# Designing a minibinder against a Micromonosporaceae ester cyclase

The target is an ester cyclase from Micromonosporaceae: MPRMEFAAPVRVRSDTICGAKSFLRGARIMSVKDMEKLDDVGMKAWDDHDLEAWAAIFADKFEWRDDTQPDPLRTKDEAKKYMQAWMTAFPDMRVKTVNRVVTDDAVGAEIEFSGTNSGPMDMGGQRIPPTNKKVKAHATYFTKAKDGKIVEFHSHPNIAELMGQLGISGS

We start from this minibinder: MTEEERLMQRLIALQFQNWFLYIEIKRLERRAREVAGSNPRLAEAYRREVRRLEREYERNSRAIRRIERRLEELKRER

Every structure and binding outcome here is computed, not measured.

## Round 1: A13→V + F16→Q + Y57→W

For binding to the target, A13→V + F16→Q + Y57→W is predicted to be highly detrimental, so the starting design remains our best so far, the incumbent. The variant cannot be placed reliably on the target.

In the incumbent's first helix, F16 lies against the target's M121, I128, M163, L166 and I168, while A13 grazes I168. From the second helix, Y57 hydrogen-bonds to target Q126. A polar glutamine in that hydrophobic patch is our likeliest suspect, but we cannot separate the three substitutions.

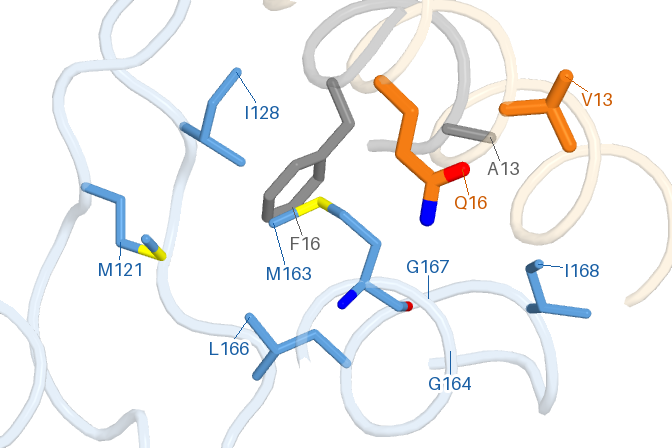
F16→Q and A13→V near target M121, I128, M163, L166 and I168, with old side chains gray, new ones orange and target residues blue. These views use one predicted model apiece and draw its polar contacts as dashes; the description keeps to bonds found in a majority of the models.

## Round 2: N18→Q + R27→K + R30→Y

N18→Q + R27→K + R30→Y greatly weakens predicted binding, and no trustworthy pose emerges. The incumbent's N18 only brushes target Q126, but its arginines engage a target loop. R27 hydrogen-bonds to the backbone of D66 and Q69, and R30 to that of P70, while also forming a salt bridge with D71. Disturbing both arginines together may loosen this end of the helix.

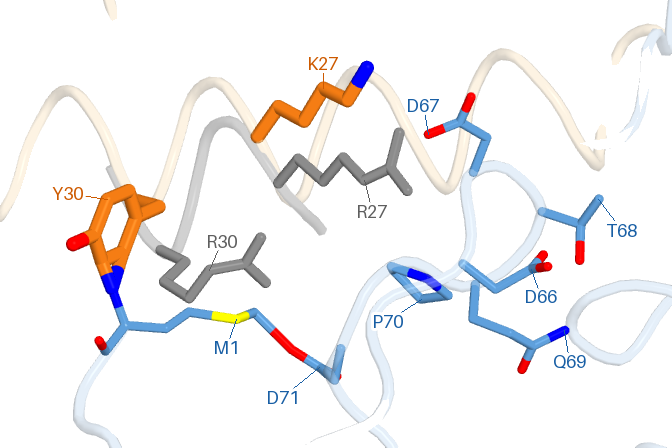
R27→K and R30→Y beside the target loop from D66 to D71.

## Round 3: I12→V + Q15→N

Seemingly, the I12→V + Q15→N variant's predicted affinity is about the same as the incumbent's. Valine keeps isoleucine's contacts with target I128, P129, T131 and I168. The shorter asparagine still touches I128 but loses the hydrogen bond to the backbone of target R127. New contacts, including binder L11 against target P129, may compensate. We keep the incumbent.

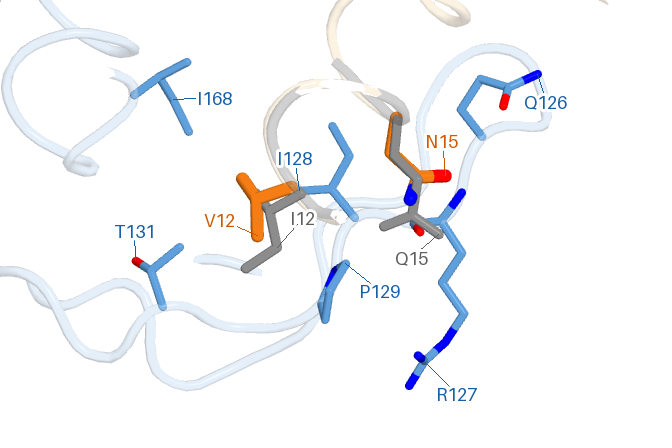
I12→V and Q15→N with target Q126, R127, I128, P129, T131 and I168.

## Round 4: Q9→K

The Q9→K variant's computed binding is judged equivalent to the incumbent's, and we leave it behind. Glutamine has no lasting partner here, and lysine merely skims target G167, as we might expect at the rim of an interface.

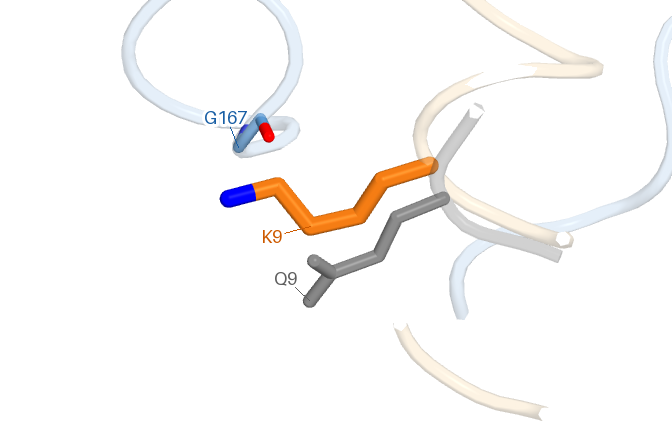
Q9→K near target G167.

## Round 5: Y22→F

The predicted affinity conferred by Y22→F roughly equals the incumbent's. Phenylalanine keeps the contact with target G124 and adds P70. The hydroxyl therefore seems dispensable, but tyrosine stays.

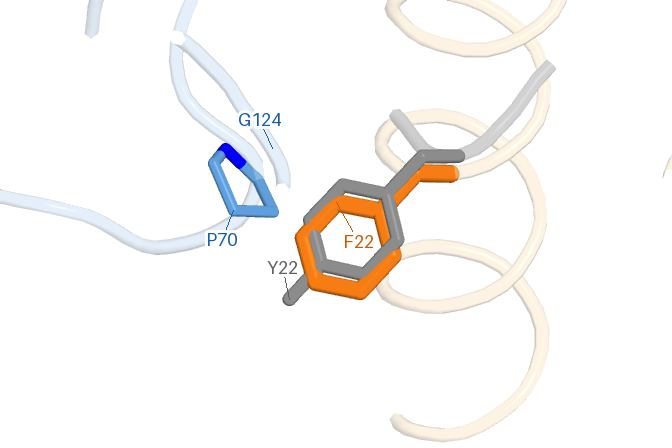
Y22→F with target P70 and G124.

## Round 6: F20→Y

Following F20→Y, predicted binding is sharply reduced. F20 rests against target I159 and M163, whereas tyrosine finds no stable contact. The neighbors shift too: binder W19 trades target M121 for I159, and binder R27 loses its bond to the backbone of target Q69. The added hydroxyl is probably too polar or too bulky for this spot.

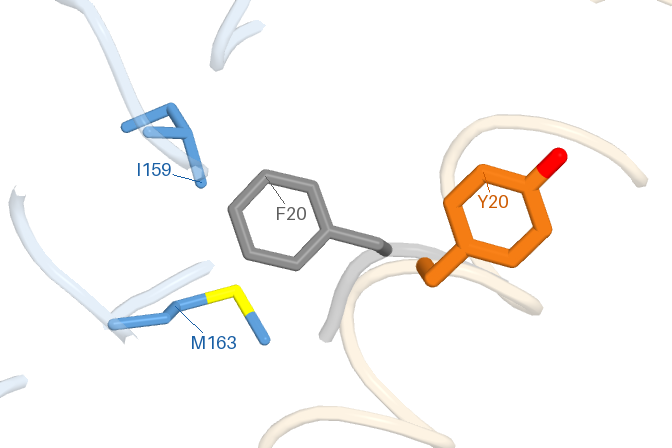
F20→Y with target I159 and M163.

## Round 7: F20→M + I23→V

For binding to the target, F20→M + I23→V is predicted to be neutral, so the incumbent stands. Methionine gives up target I159 and M163 and only grazes D67. Valine keeps isoleucine's contacts with target T68 and P70 and adds Q69. Unless valine is masking a loss, F20's contacts are not essential, which suggests that tyrosine's trouble lies in what it adds.

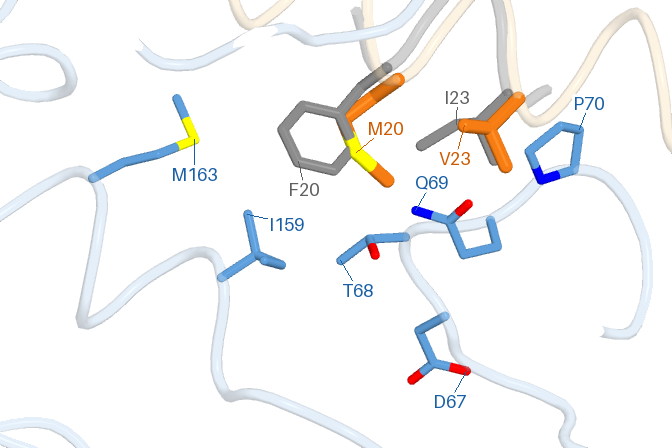
I23→V and F20→M with target D67 to P70, I159 and M163.

## Round 8: Y22→P + R30→K

Y22→P + R30→K improves predicted binding and gives us a new incumbent. Yet neither new residue keeps hold of the target. Position 22 loses G124, and position 30 loses its hydrogen bond to P70 and its salt bridge with D71.

The gains appear elsewhere: binder W19 reaches target W86, F20 meets T68, and K26 meets D71, although R27 lets go of the Q69 backbone. Proline can bend a helix, so perhaps the binder settles differently, but we cannot credit either substitution alone.

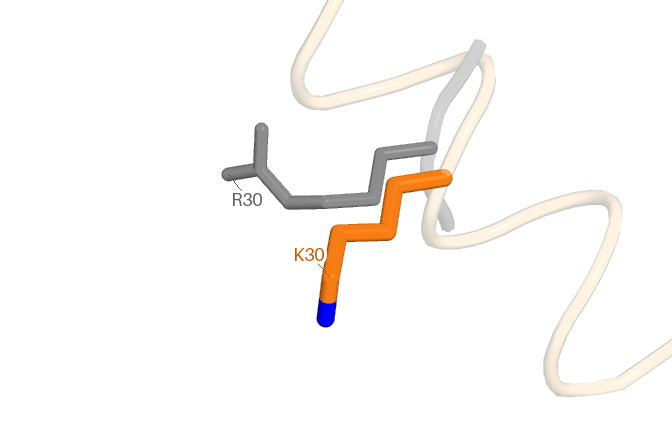
R30→K with the old binder laid onto the new pose, and no target residue near enough to be drawn.

## Round 9: M8→G

Seemingly, the M8→G variant's predicted affinity is lower than the incumbent's. Methionine leans on target P129, and glycine has no side chain to do so. Glycine also tends to destabilize helices, and either effect could explain the drop. We keep M8.

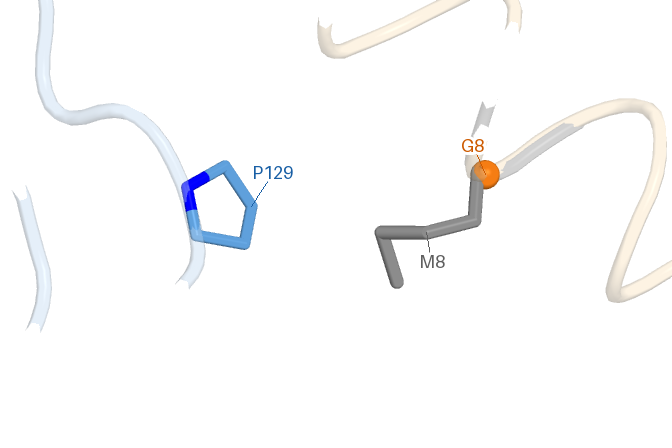
M8→G beside target P129.

## Round 10: K26→F

The K26→F variant's computed binding is judged far worse than the incumbent's. K26 lies along target P70 and forms a salt bridge with D71. Phenylalanine keeps only P70, and binder W19 loses target W86. A rigid, uncharged ring probably suits this acidic spot poorly and may disturb how the helix sits.

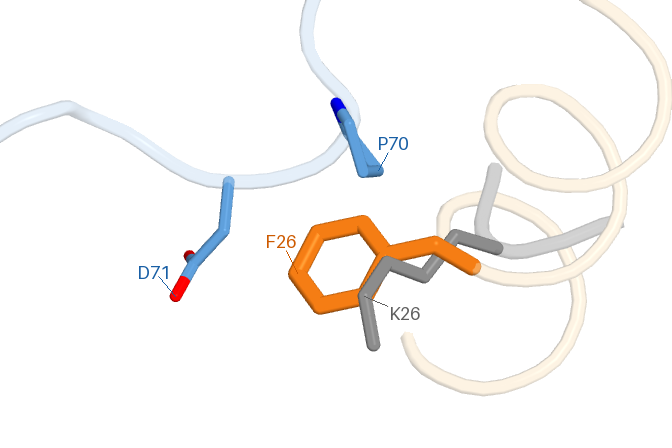
K26→F with target P70 and D71.

## Round 11: N18→D + I64→V

The predicted affinity conferred by N18→D + I64→V trails the incumbent's by a wide margin. Aspartate touches target Q126 just as asparagine does, while valine, on the second helix, loses a faint contact with that residue. Binder W19 again parts from target W86. The new negative charge may matter, but these modest contact changes do not explain so large a drop.

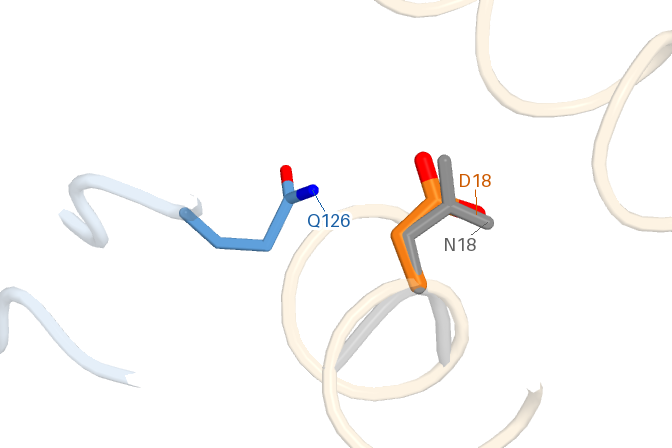
N18→D beside target Q126.

## Round 12: L11→V + Q17→Y + I23→L

Following L11→V + Q17→Y + I23→L, predicted binding is greatly reduced, and no dependable pose is found. In the incumbent, L11 touches target P129, Q17 has no regular partner, and I23 fits against target T68, Q69 and P70. Leucine's different branching might fit that loop badly, but either of the other substitutions could be responsible.

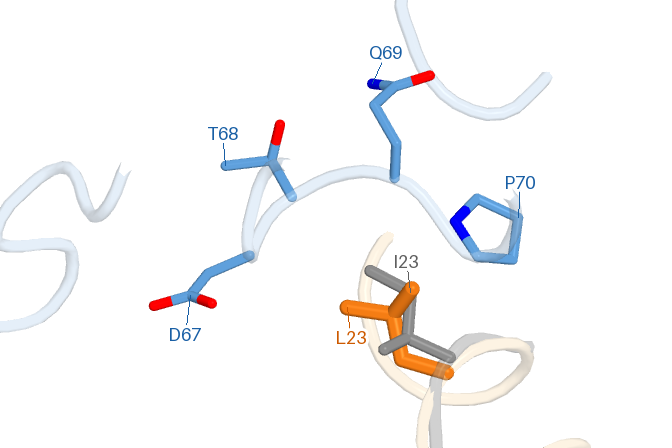
I23→L with target D67, T68, Q69 and P70.

## Round 13: Q15→H

For binding to the target, Q15→H is predicted to be beneficial, and this variant becomes the incumbent. Glutamine touches target Q126 and I128 and hydrogen-bonds to the backbone of R127. Histidine keeps I128 and hydrogen-bonds to Q126 instead. Its ring plausibly suits a site that offers both a nonpolar surface and a polar partner, and here the gain belongs to a single substitution.

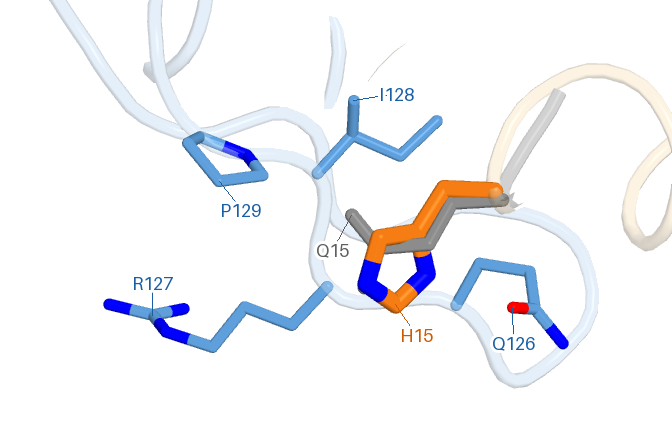
Q15→H with target Q126, R127, I128 and P129.

## Round 14: L11→P + A13→I + I23→V

L11→P + A13→I + I23→V weakens predicted binding, so we discard it. Isoleucine at 13 makes fuller contact with target I168, and valine at 23 retains T68, Q69 and P70. However, proline loses leucine's light touch on target P129, and binder M8 loses P129 too. Proline may distort this early stretch of helix, though it is not tested alone.

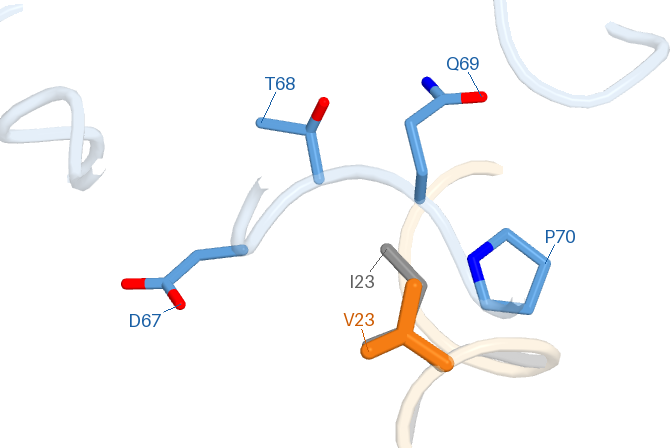
I23→V with the target loop from D67 to P70.

## Round 15: L11→E + F16→M

Seemingly, the L11→E + F16→M variant's predicted affinity is lower than the incumbent's. Glutamate grazes target P129 as leucine does, but binder M8 slips off it. Methionine keeps target I128, M163 and I168 while losing M121 and L166. It probably fills the hydrophobic patch less well than the aromatic ring, although glutamate may share the blame.

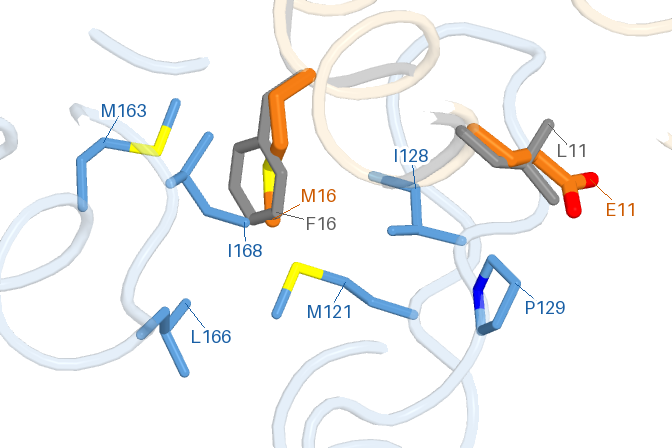
F16→M and L11→E with target M121, I128, P129, M163, L166 and I168.

## Round 16: I12→V + P22→W + I23→V

The I12→V + P22→W + I23→V variant's computed binding is judged better than the incumbent's, and we carry all three substitutions forward. Tryptophan spans target P70 and G124, where proline has no lasting contact. V12 keeps isoleucine's partners, V23 keeps target Q69 and P70 but not T68, and binder L11 settles against target P129.

Both valines have appeared in neutral variants, so tryptophan is a plausible, unproven source of the gain. Notice also that binder K26 loses its salt bridge with target D71, so that bridge alone may not explain round 10.

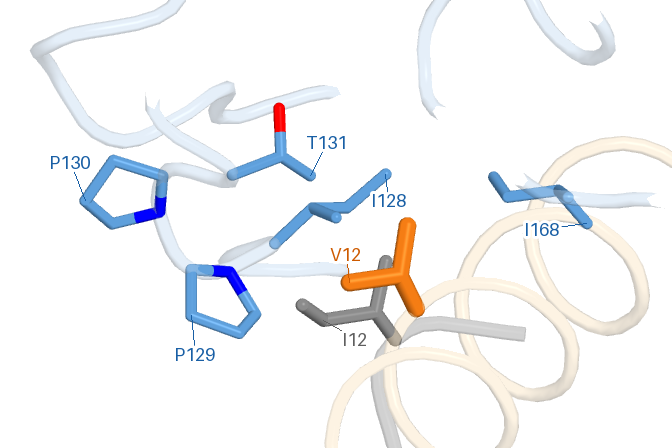
I12→V with target I128, P129, P130, T131 and I168.

## Round 17: V12→I + H15→L + W22→Y

The predicted affinity conferred by V12→I + H15→L + W22→Y trails the incumbent's. Isoleucine meets the same residues as valine. Leucine touches target Q126 and I128 but cannot hydrogen-bond through its side chain, and tyrosine keeps target P70 without G124. Binder W19 also shifts from target T68 toward P70 and G124. The lost hydrogen bond and the smaller ring may both contribute.

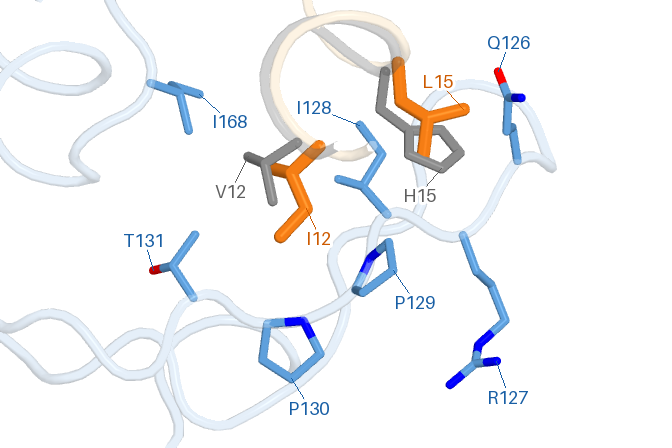
V12→I and H15→L with target Q126 to T131 and I168.

## The final design

Our best design comes from round 16: MTEEERLMQRLVALHFQNWFLWVEIKRLEKRAREVAGSNPRLAEAYRREVRRLEREYERNSRAIRRIERRLEELKRER

Relative to the start, it carries I12→V + Q15→H + Y22→W + I23→V + R30→K. It is predicted to bind far better, with a confidently modelled interface.

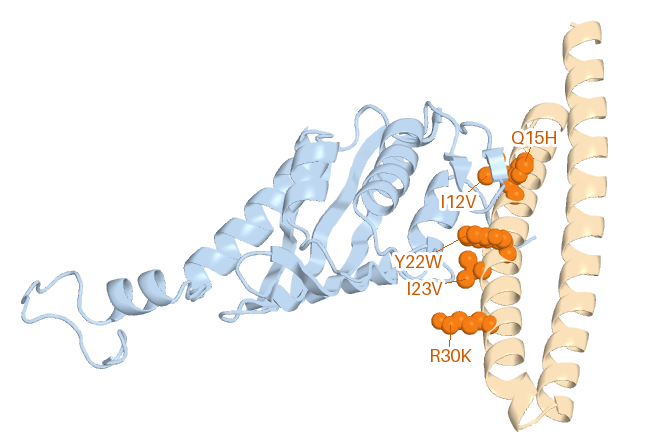
The final complex, with the target pale blue, the binder pale orange and side chains that differ from the start as orange spheres.

## What this target wants

The predictions favor a hydrophobic face on the binder's first helix. M8 and L11 cover target P129, and valine or isoleucine at 12 sits among I128, P129, T131 and I168. F16 meets target I128, M163, L166 and I168, and F20 meets T68 and I159. W19, which is never substituted, reaches target T68, W86, M121, M123 and I128. Further along, the favored combination places a large aromatic at 22 across target P70 and G124, and a small branched residue at 23 against Q69 and P70.

Around this face, the predictions favor well-placed polar groups. Binder H15 and Y57 hydrogen-bond to target Q126, and neutral N18 lies beside it. Binder K26, R27 and K30 line the target's acidic loop, where in the final model R27 bonds to the Q69 backbone and K30 pairs with D71.

The clearest things to avoid, each predicted to weaken binding on its own, are glycine at 8, tyrosine at 20 and phenylalanine at 26. On the weaker evidence of combined substitutions, the predictions also discourage replacing L11 or F16, or putting leucine at 15 or aspartate at 18.